# Design review: a nanobody against a hookworm cystatin domain-containing protein

A glutamate one residue from the C-terminus distinguishes this site on the cystatin domain-containing protein of *Ancylostoma ceylanicum*. It offers a binder both a charged side chain and a backbone available for hydrogen bonding.

Target sequence: MKTLVVILALCGLAYATNCPNLSEITKEDIDNVNTVALVTVSHAKGNVYKLNYAKYFDVTKTPPPTEYEHSRTLTIECGNKLEDFDYILGCKTETIDCKFARRYDKLTPEEKKLLKIEQ

Starting nanobody: QVQLVESGGGSVQAGGSLRLSCAASGSVYSIKSMAWFRQAPGKGREGVAVILASPRYSDAVKGRFTISQDNAKNTLYLQMNSLKPEDTAMYYCAADTKLRDYGVLLNAEVYDYWGQGTQVTVSS

The predicted pose of the binder on its target:
């Protein structure tokens, strides 16, 4: 009597994926995160990046921290690649669940307004 | 609410080096960027270097000067190598409490807090 093998489809079993969107930041993006920070990115190996946290933006409902770890790592789990530049990084959970990573030098005037960056 | 105190100025011959320091106190957590400016006699204040996340430099000092900071000590540094007589100036530390684009951070008009200055004199 042959054992029946049940193959379960894994569709919809994806765990939370650390895959920040690299496109233009929207107000909805900011509303969906707890932290927004200016970071310097350097590539470590593969999909792992070293981050140097320069400062936090006061643009979410969560007040920015006054003391924090400046050196952290970010693992991107979706094939998106960061460059060795400055980024605006938005996370629901720091470095674990990041929703956007936007190159600082590509910010539009509207993005700067959302981030309270003055001219 | 932010106080800045520079030190490390002095006299040096051309080709020499100096290291400037700027200690920040008071409401230091409100600081968003810090910069070095300089003023030669009869001239306006000229941007030298700024740090927001990455450092930026005026063309006159690129490759010779290095800006850095120590967050634990709330101190900004300027390492000045290969000094030239044209570097002779009063050097000022400045702090800005607003987030601004890199493109304006070497403009003296954006800074509200200034130190007293430290003199750098480079002789031939």

Every structure and binding verdict here came from computation, with no experimental measurement behind it. Numbering is sequential along each chain and follows no antibody scheme.

In the starting model, that glutamate, Glu118, formed a salt bridge with Lys98 and paired backbones with Leu99, both in the binder's CDR3. The same loop reached target Tyr104 and Lys112. CDR2 lay against target Leu38, Lys55, Asp86 and Tyr104, while CDR1 met Lys55, Thr66 and Glu67. Each variant was built on the current lead, the best design up to that point, and compared with it.

## CDR3 on the target's tail, and the flanking loops

For L99I in CDR3, the predicted binding verdict was favorable. Leucine had rested against target Lys55, Phe57 and Ile117. Isoleucine gave up Ile117 but kept the others, along with the backbone hydrogen bond to Glu118. Elsewhere, binder Ser54 gained a backbone hydrogen bond to target Asp86, while binder Leu52 and Arg100 lost contacts with target Tyr104. A β-branched side chain may suit the extended backbone needed for pairing, though the contacts alone did not explain the gain. L99I was carried forward.

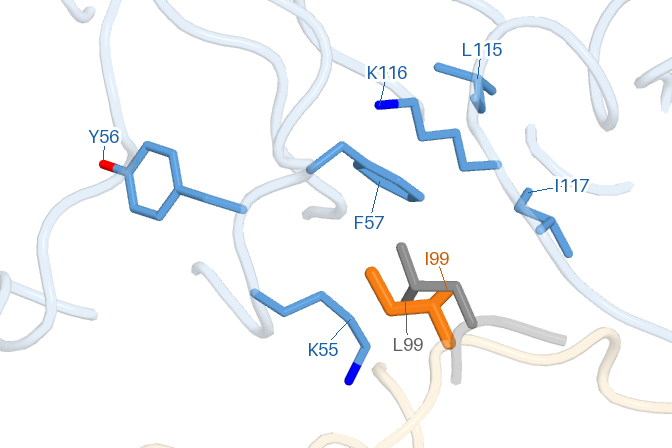
L99I near target Lys55, Phe57 and Ile117, with the old side chain gray, the new one orange and target residues blue. Throughout, dashed lines are the polar contacts of just the one model drawn; the text follows the consensus of the predictions, so the two can differ.

The D101Y variant was predicted to be a far worse binder than the current lead. Asp101 in CDR3 had made a salt bridge with target Lys112 and a backbone hydrogen bond with Glu118. With tyrosine there, the nanobody could not be placed reliably. Replacing a compact acid with a bulky neutral ring probably removed an important charge pairing, and the change was dropped.

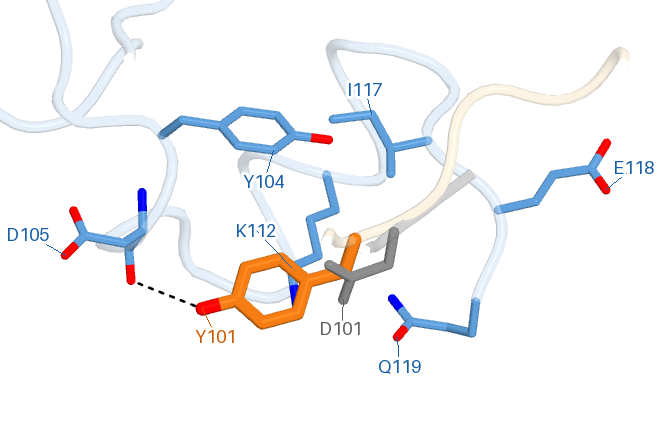
D101Y with target Tyr104, Lys112 and Glu118.

Through Y29L, L52M and S54H together, modelled affinity fell sharply. In the current lead, binder Tyr29 had hydrogen-bonded to target Glu67, Leu52 had leaned on target Leu38 and Lys55, and Ser54 had hydrogen-bonded to target Asp86. The variant had no dependable binding arrangement and was discarded. Lost hydroxyls or crowding in CDR2 could have been responsible, but no single change could be blamed.

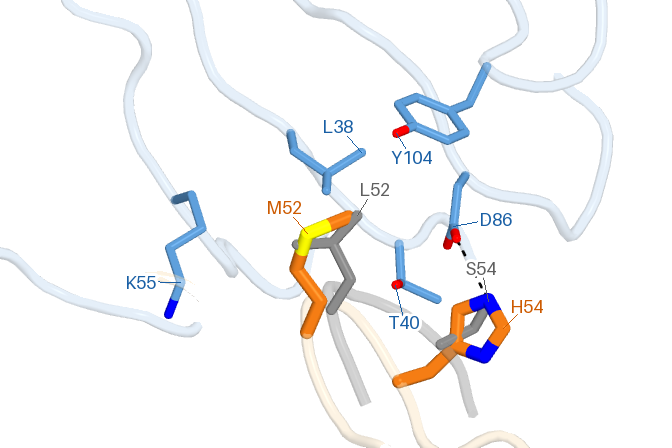
L52M and S54H with target Leu38, Lys55, Asp86 and Tyr104.

For the V104I variant, predicted binding stayed about the same. Either side chain at this CDR3 position touched target Gln119, although in the variant binder Arg100 no longer lay against target Glu118. The extra carbon apparently found little to bury beside the polar chain end, and valine stayed.

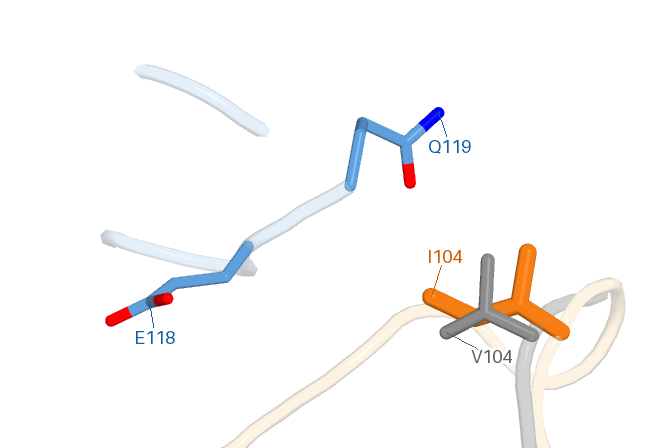
V104I beside target Glu118 and Gln119.

Where Y29S, I99L and G103A were made, computed affinity slipped. The short binder Ser29 lost tyrosine's contacts with target Thr66 and Glu67, and position 103 had no lasting partner as glycine or alanine. Leu99 regained target Ile117, while the backbone bond from binder Ser54 to target Asp86 disappeared. Undoing L99I plausibly contributed, but its share could not be separated from the others. None was kept.

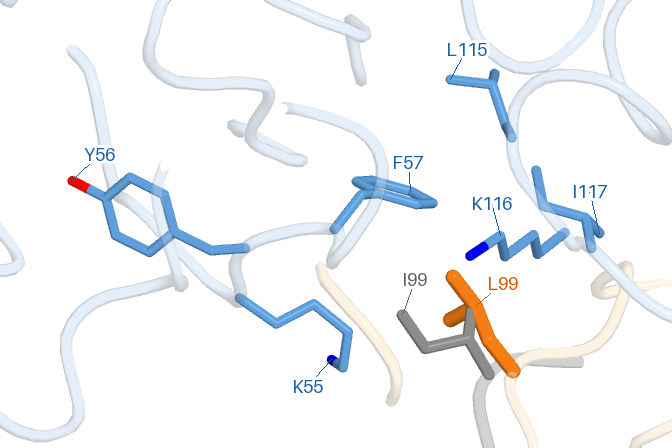
I99L with target Lys55, Phe57 and Ile117.

Looking at K32T, S54G and R100L, the computed verdict was strongly unfavorable. These changes spanned all three binder loops: Lys32 had made a backbone hydrogen bond to target Lys55, Ser54 had bonded to target Asp86, and Arg100 had rested on target Glu118. Glycine removes a hydroxyl and loosens a loop, and leucine puts a nonpolar group beside an acid. Without a trustworthy model of the complex, these remained only possible causes. The current lead stood.

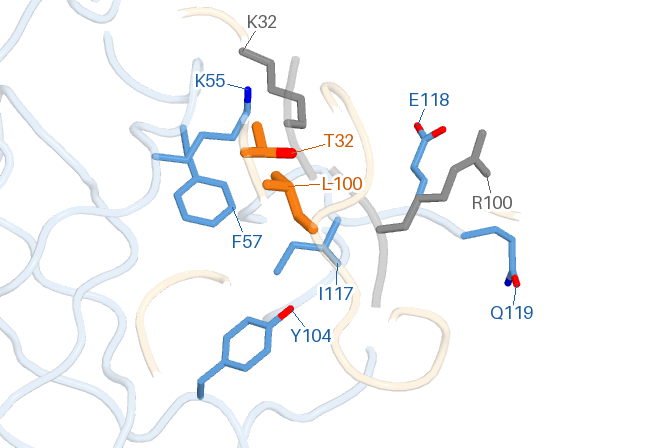
R100L and K32T with target Lys55, Phe57, Tyr104 and Glu118.

The variant with A53M, R100L and D101Y was expected to bind far worse than the current lead. Binder Ala53 had sat against target Leu38, while Arg100 and Asp101 had held the tail. No convincing placement emerged, and the variant was set aside. D101Y had been similarly damaging alone, so the result said little about the other two changes.

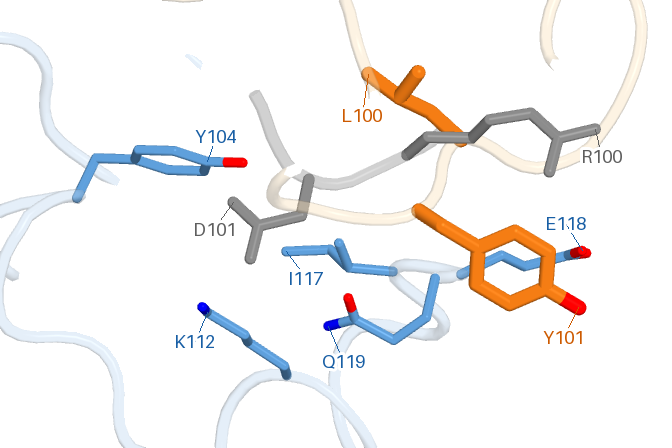
D101Y and R100L laid onto the earlier design's pose, near target Tyr104, Lys112 and Glu118.

With the binder modified through L52K, I99E and D101Y, predicted affinity dropped steeply. The model again left the nanobody's position uncertain. Charges had replaced binder Leu52, against target Leu38, and binder Ile99, against target Phe57. Burying charge on nonpolar surfaces is usually costly, but D101Y could have accounted for the result by itself. These changes were also dropped.

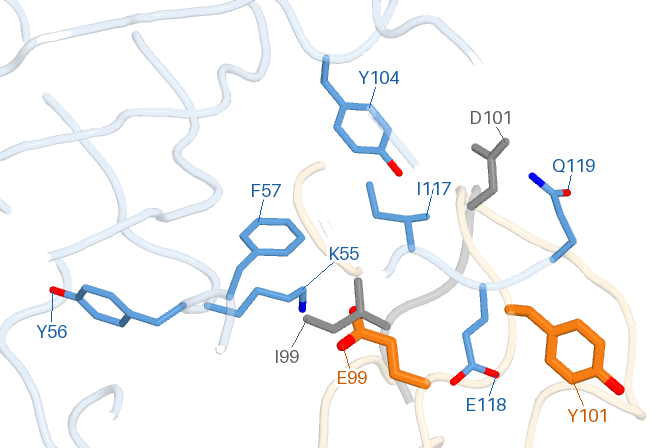
D101Y and I99E laid onto the earlier design's pose, near target Lys55, Phe57, Tyr104 and Glu118.

## Around target Glu118, Leu38 and Tyr104

For the R100Y variant, modelled binding improved. Tyrosine lay against target Glu118 as arginine had, so a positive charge was evidently unnecessary there. Binder Leu52 regained target Tyr104 and binder Ala53 reached target Asp86, while binder Val104 lost target Gln119. The flat, less flexible side chain may have settled CDR3 in a way that also seated CDR2 better. This variant became the current lead, carrying L99I and R100Y.

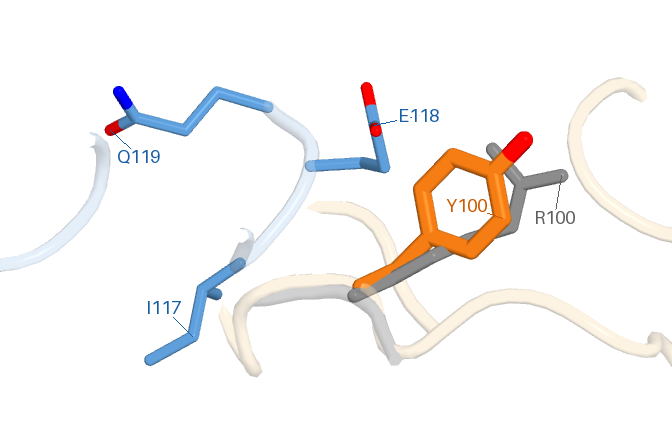
R100Y beside target Ile117, Glu118 and Gln119.

Where L52F was made in CDR2, predicted affinity was roughly preserved. Phenylalanine kept the contacts with target Leu38 and Tyr104 but lost Lys55, which gained a hydrogen bond from binder Ser33. Binder Ser54 lost its backbone bond to target Asp86. The hydrophobic patch seemed to accept either side chain, and the current lead kept leucine.

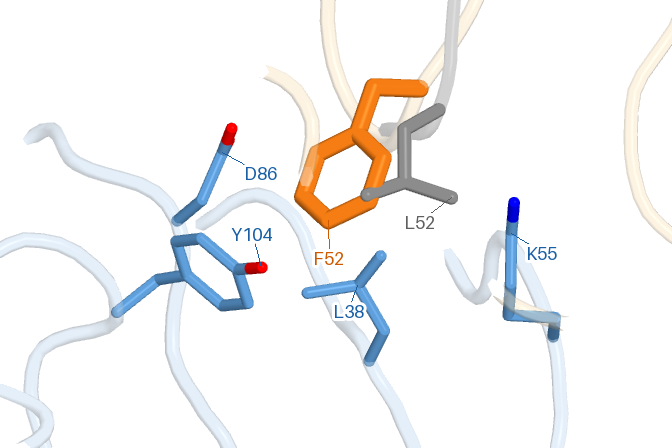
L52F with target Leu38, Lys55, Asp86 and Tyr104.

For L52F combined with G103S and Y111R, the predicted verdict was favorable. Binder Phe52 again met target Leu38 and Tyr104 without Lys55. In CDR3, Ser103 only grazed target Gln119, and position 111 had no persistent target contact before or after. Binder Ser54 lost its hydrogen bonds to target Asp86, and framework Asn71 stopped packing against target His70.

These contacts did not explain the improvement. Since L52F alone had been neutral, one or both CDR3 changes probably mattered, perhaps through loop shape or in concert with Phe52. All three were carried forward.

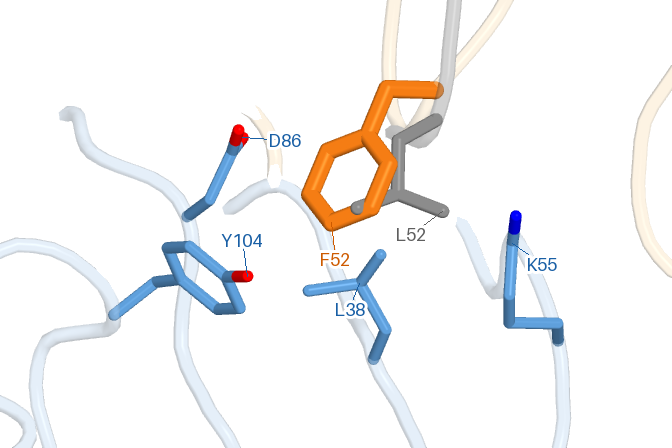
L52F in the combined variant, with target Leu38, Lys55, Asp86 and Tyr104.

The K98Y variant was a worse predicted binder than the current lead. Both residues at this CDR3 position lay against target Glu118, so the contacts showed no clear cause. Lysine may have supplied electrostatic attraction even without the salt bridge seen in the starting model. Lys98 was retained.

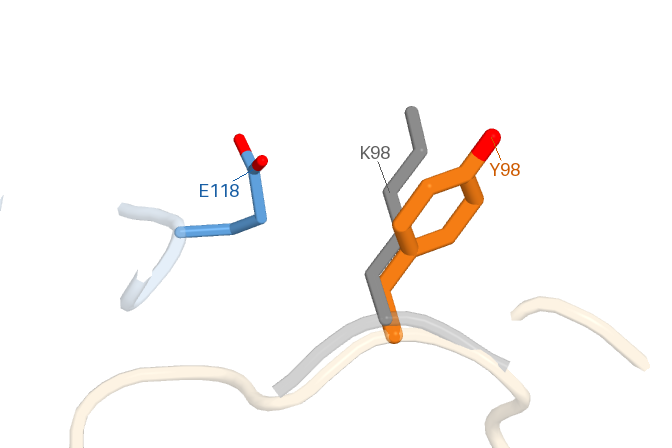
K98Y beside target Glu118.

Through the reversion Y100R, computed affinity fell a long way. Arginine still touched target Glu118 and added hydrogen bonds to target Tyr104 and the Gln119 backbone, while binder Ser54 recovered a bond to target Asp86. However, binder Ile99 lost target Lys55, and binder Asp101 lost both its hydrogen bond to target Tyr104 and its packing against Ile117. The added bonds apparently could not compensate for disturbing these neighbors. Tyr100 stayed, having now outperformed arginine in two backgrounds.

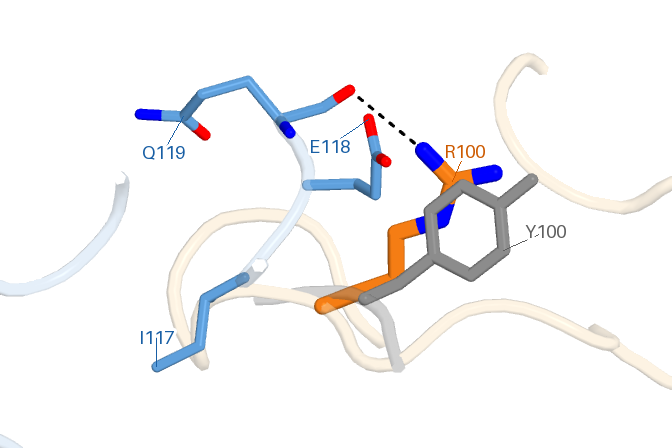
Y100R beside target Ile117, Glu118 and Gln119.

## The CDR1 and CDR2 side

For the Y29T variant, expected binding was essentially unchanged. Binder Tyr29 had touched target Thr66 and Glu67 in earlier designs, but it had no stable contact in the current lead, and threonine made none either. That probably explained the tolerance. The change was not adopted.

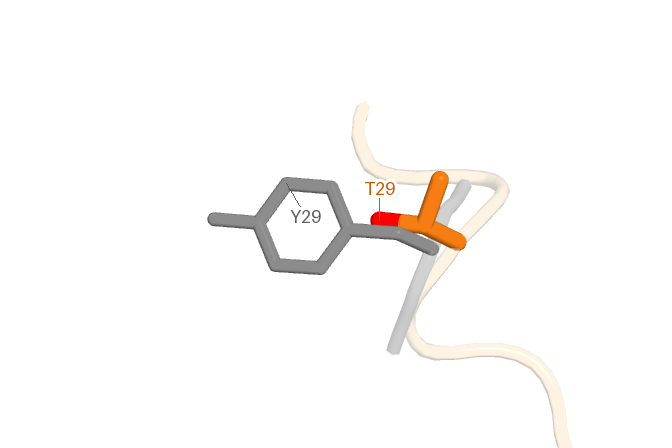
Y29T, with no target residue close enough to be drawn.

Where A53P was made, modelled affinity declined. Binder Ala53 had fitted against target Leu38 and Asp86. Proline kept Asp86 but exchanged Leu38 for target Ala54, and the adjacent binder Phe52 lost target Tyr104. Proline's rigid backbone may have shifted CDR2 on the hydrophobic patch, so alanine remained the better fit in the models and was kept.

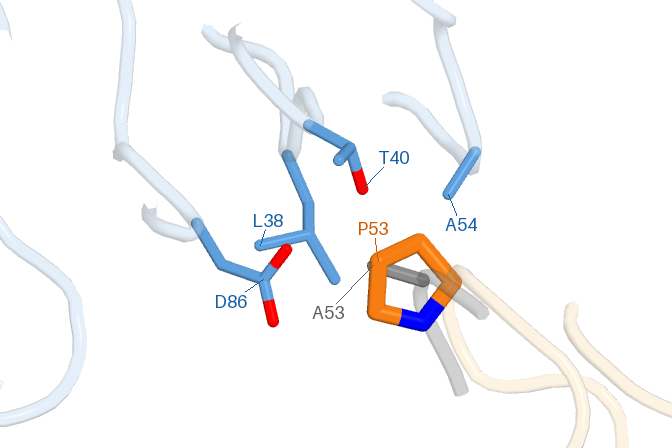
A53P with target Leu38, Thr40, Ala54 and Asp86.

## The interface as a whole

The best design overall carried L52F, L99I, R100Y, G103S and Y111R. It was predicted to bind far better than the starting nanobody, and its interface was modelled with confidence.

Final sequence: QVQLVESGGGSVQAGGSLRLSCAASGSVYSIKSMAWFRQAPGKGREGVAVIFASPRYSDAVKGRFTISQDNAKNTLYLQMNSLKPEDTAMYYCAADTKIYDYSVLLNAEVRDYWGQGTQVTVSS

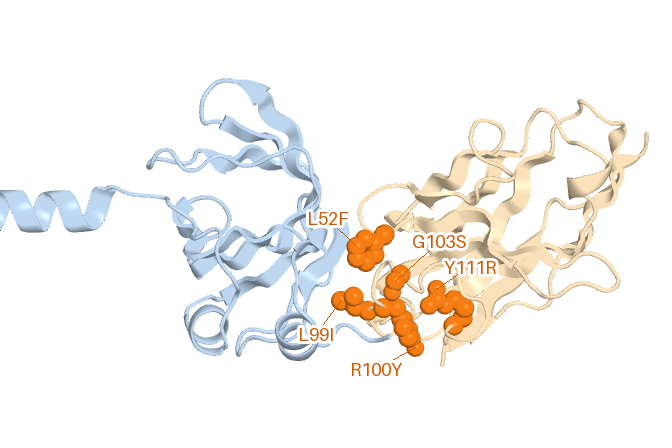
The final complex, with the target pale blue, the binder pale orange and the side chains that differ from the start as orange spheres.

The predictions favored a CDR3 that paired with the backbone of target Glu118 through binder positions 99 and 101. Along that stretch they preferred lysine to tyrosine at 98, isoleucine to leucine at 99 against target Lys55 and Phe57, and tyrosine to arginine at 100. At 101 they favored aspartate, a small acid able to pair with target Lys112. Binder Tyr102 contacted target Tyr104 but was never varied.

In CDR2, the models favored a hydrophobic leucine or phenylalanine at 52 against target Leu38 and Tyr104, followed by a small alanine at 53. In the final complex, binder Arg56 formed a salt bridge with target Asp86 and binder Lys32 made a backbone bond to target Lys55, though neither was tested alone. Binder positions 29 and 104 tolerated the single changes tried, while Ser103 and Arg111 were supported only as a set with Phe52.

The predictions argued most strongly against tyrosine at 101 and a return to arginine at 100, and also against tyrosine at 98 and proline at 53. Extra hydrogen bonds were a poor guide to predicted affinity when they came at the expense of the contacts made by binder Ile99 and Asp101.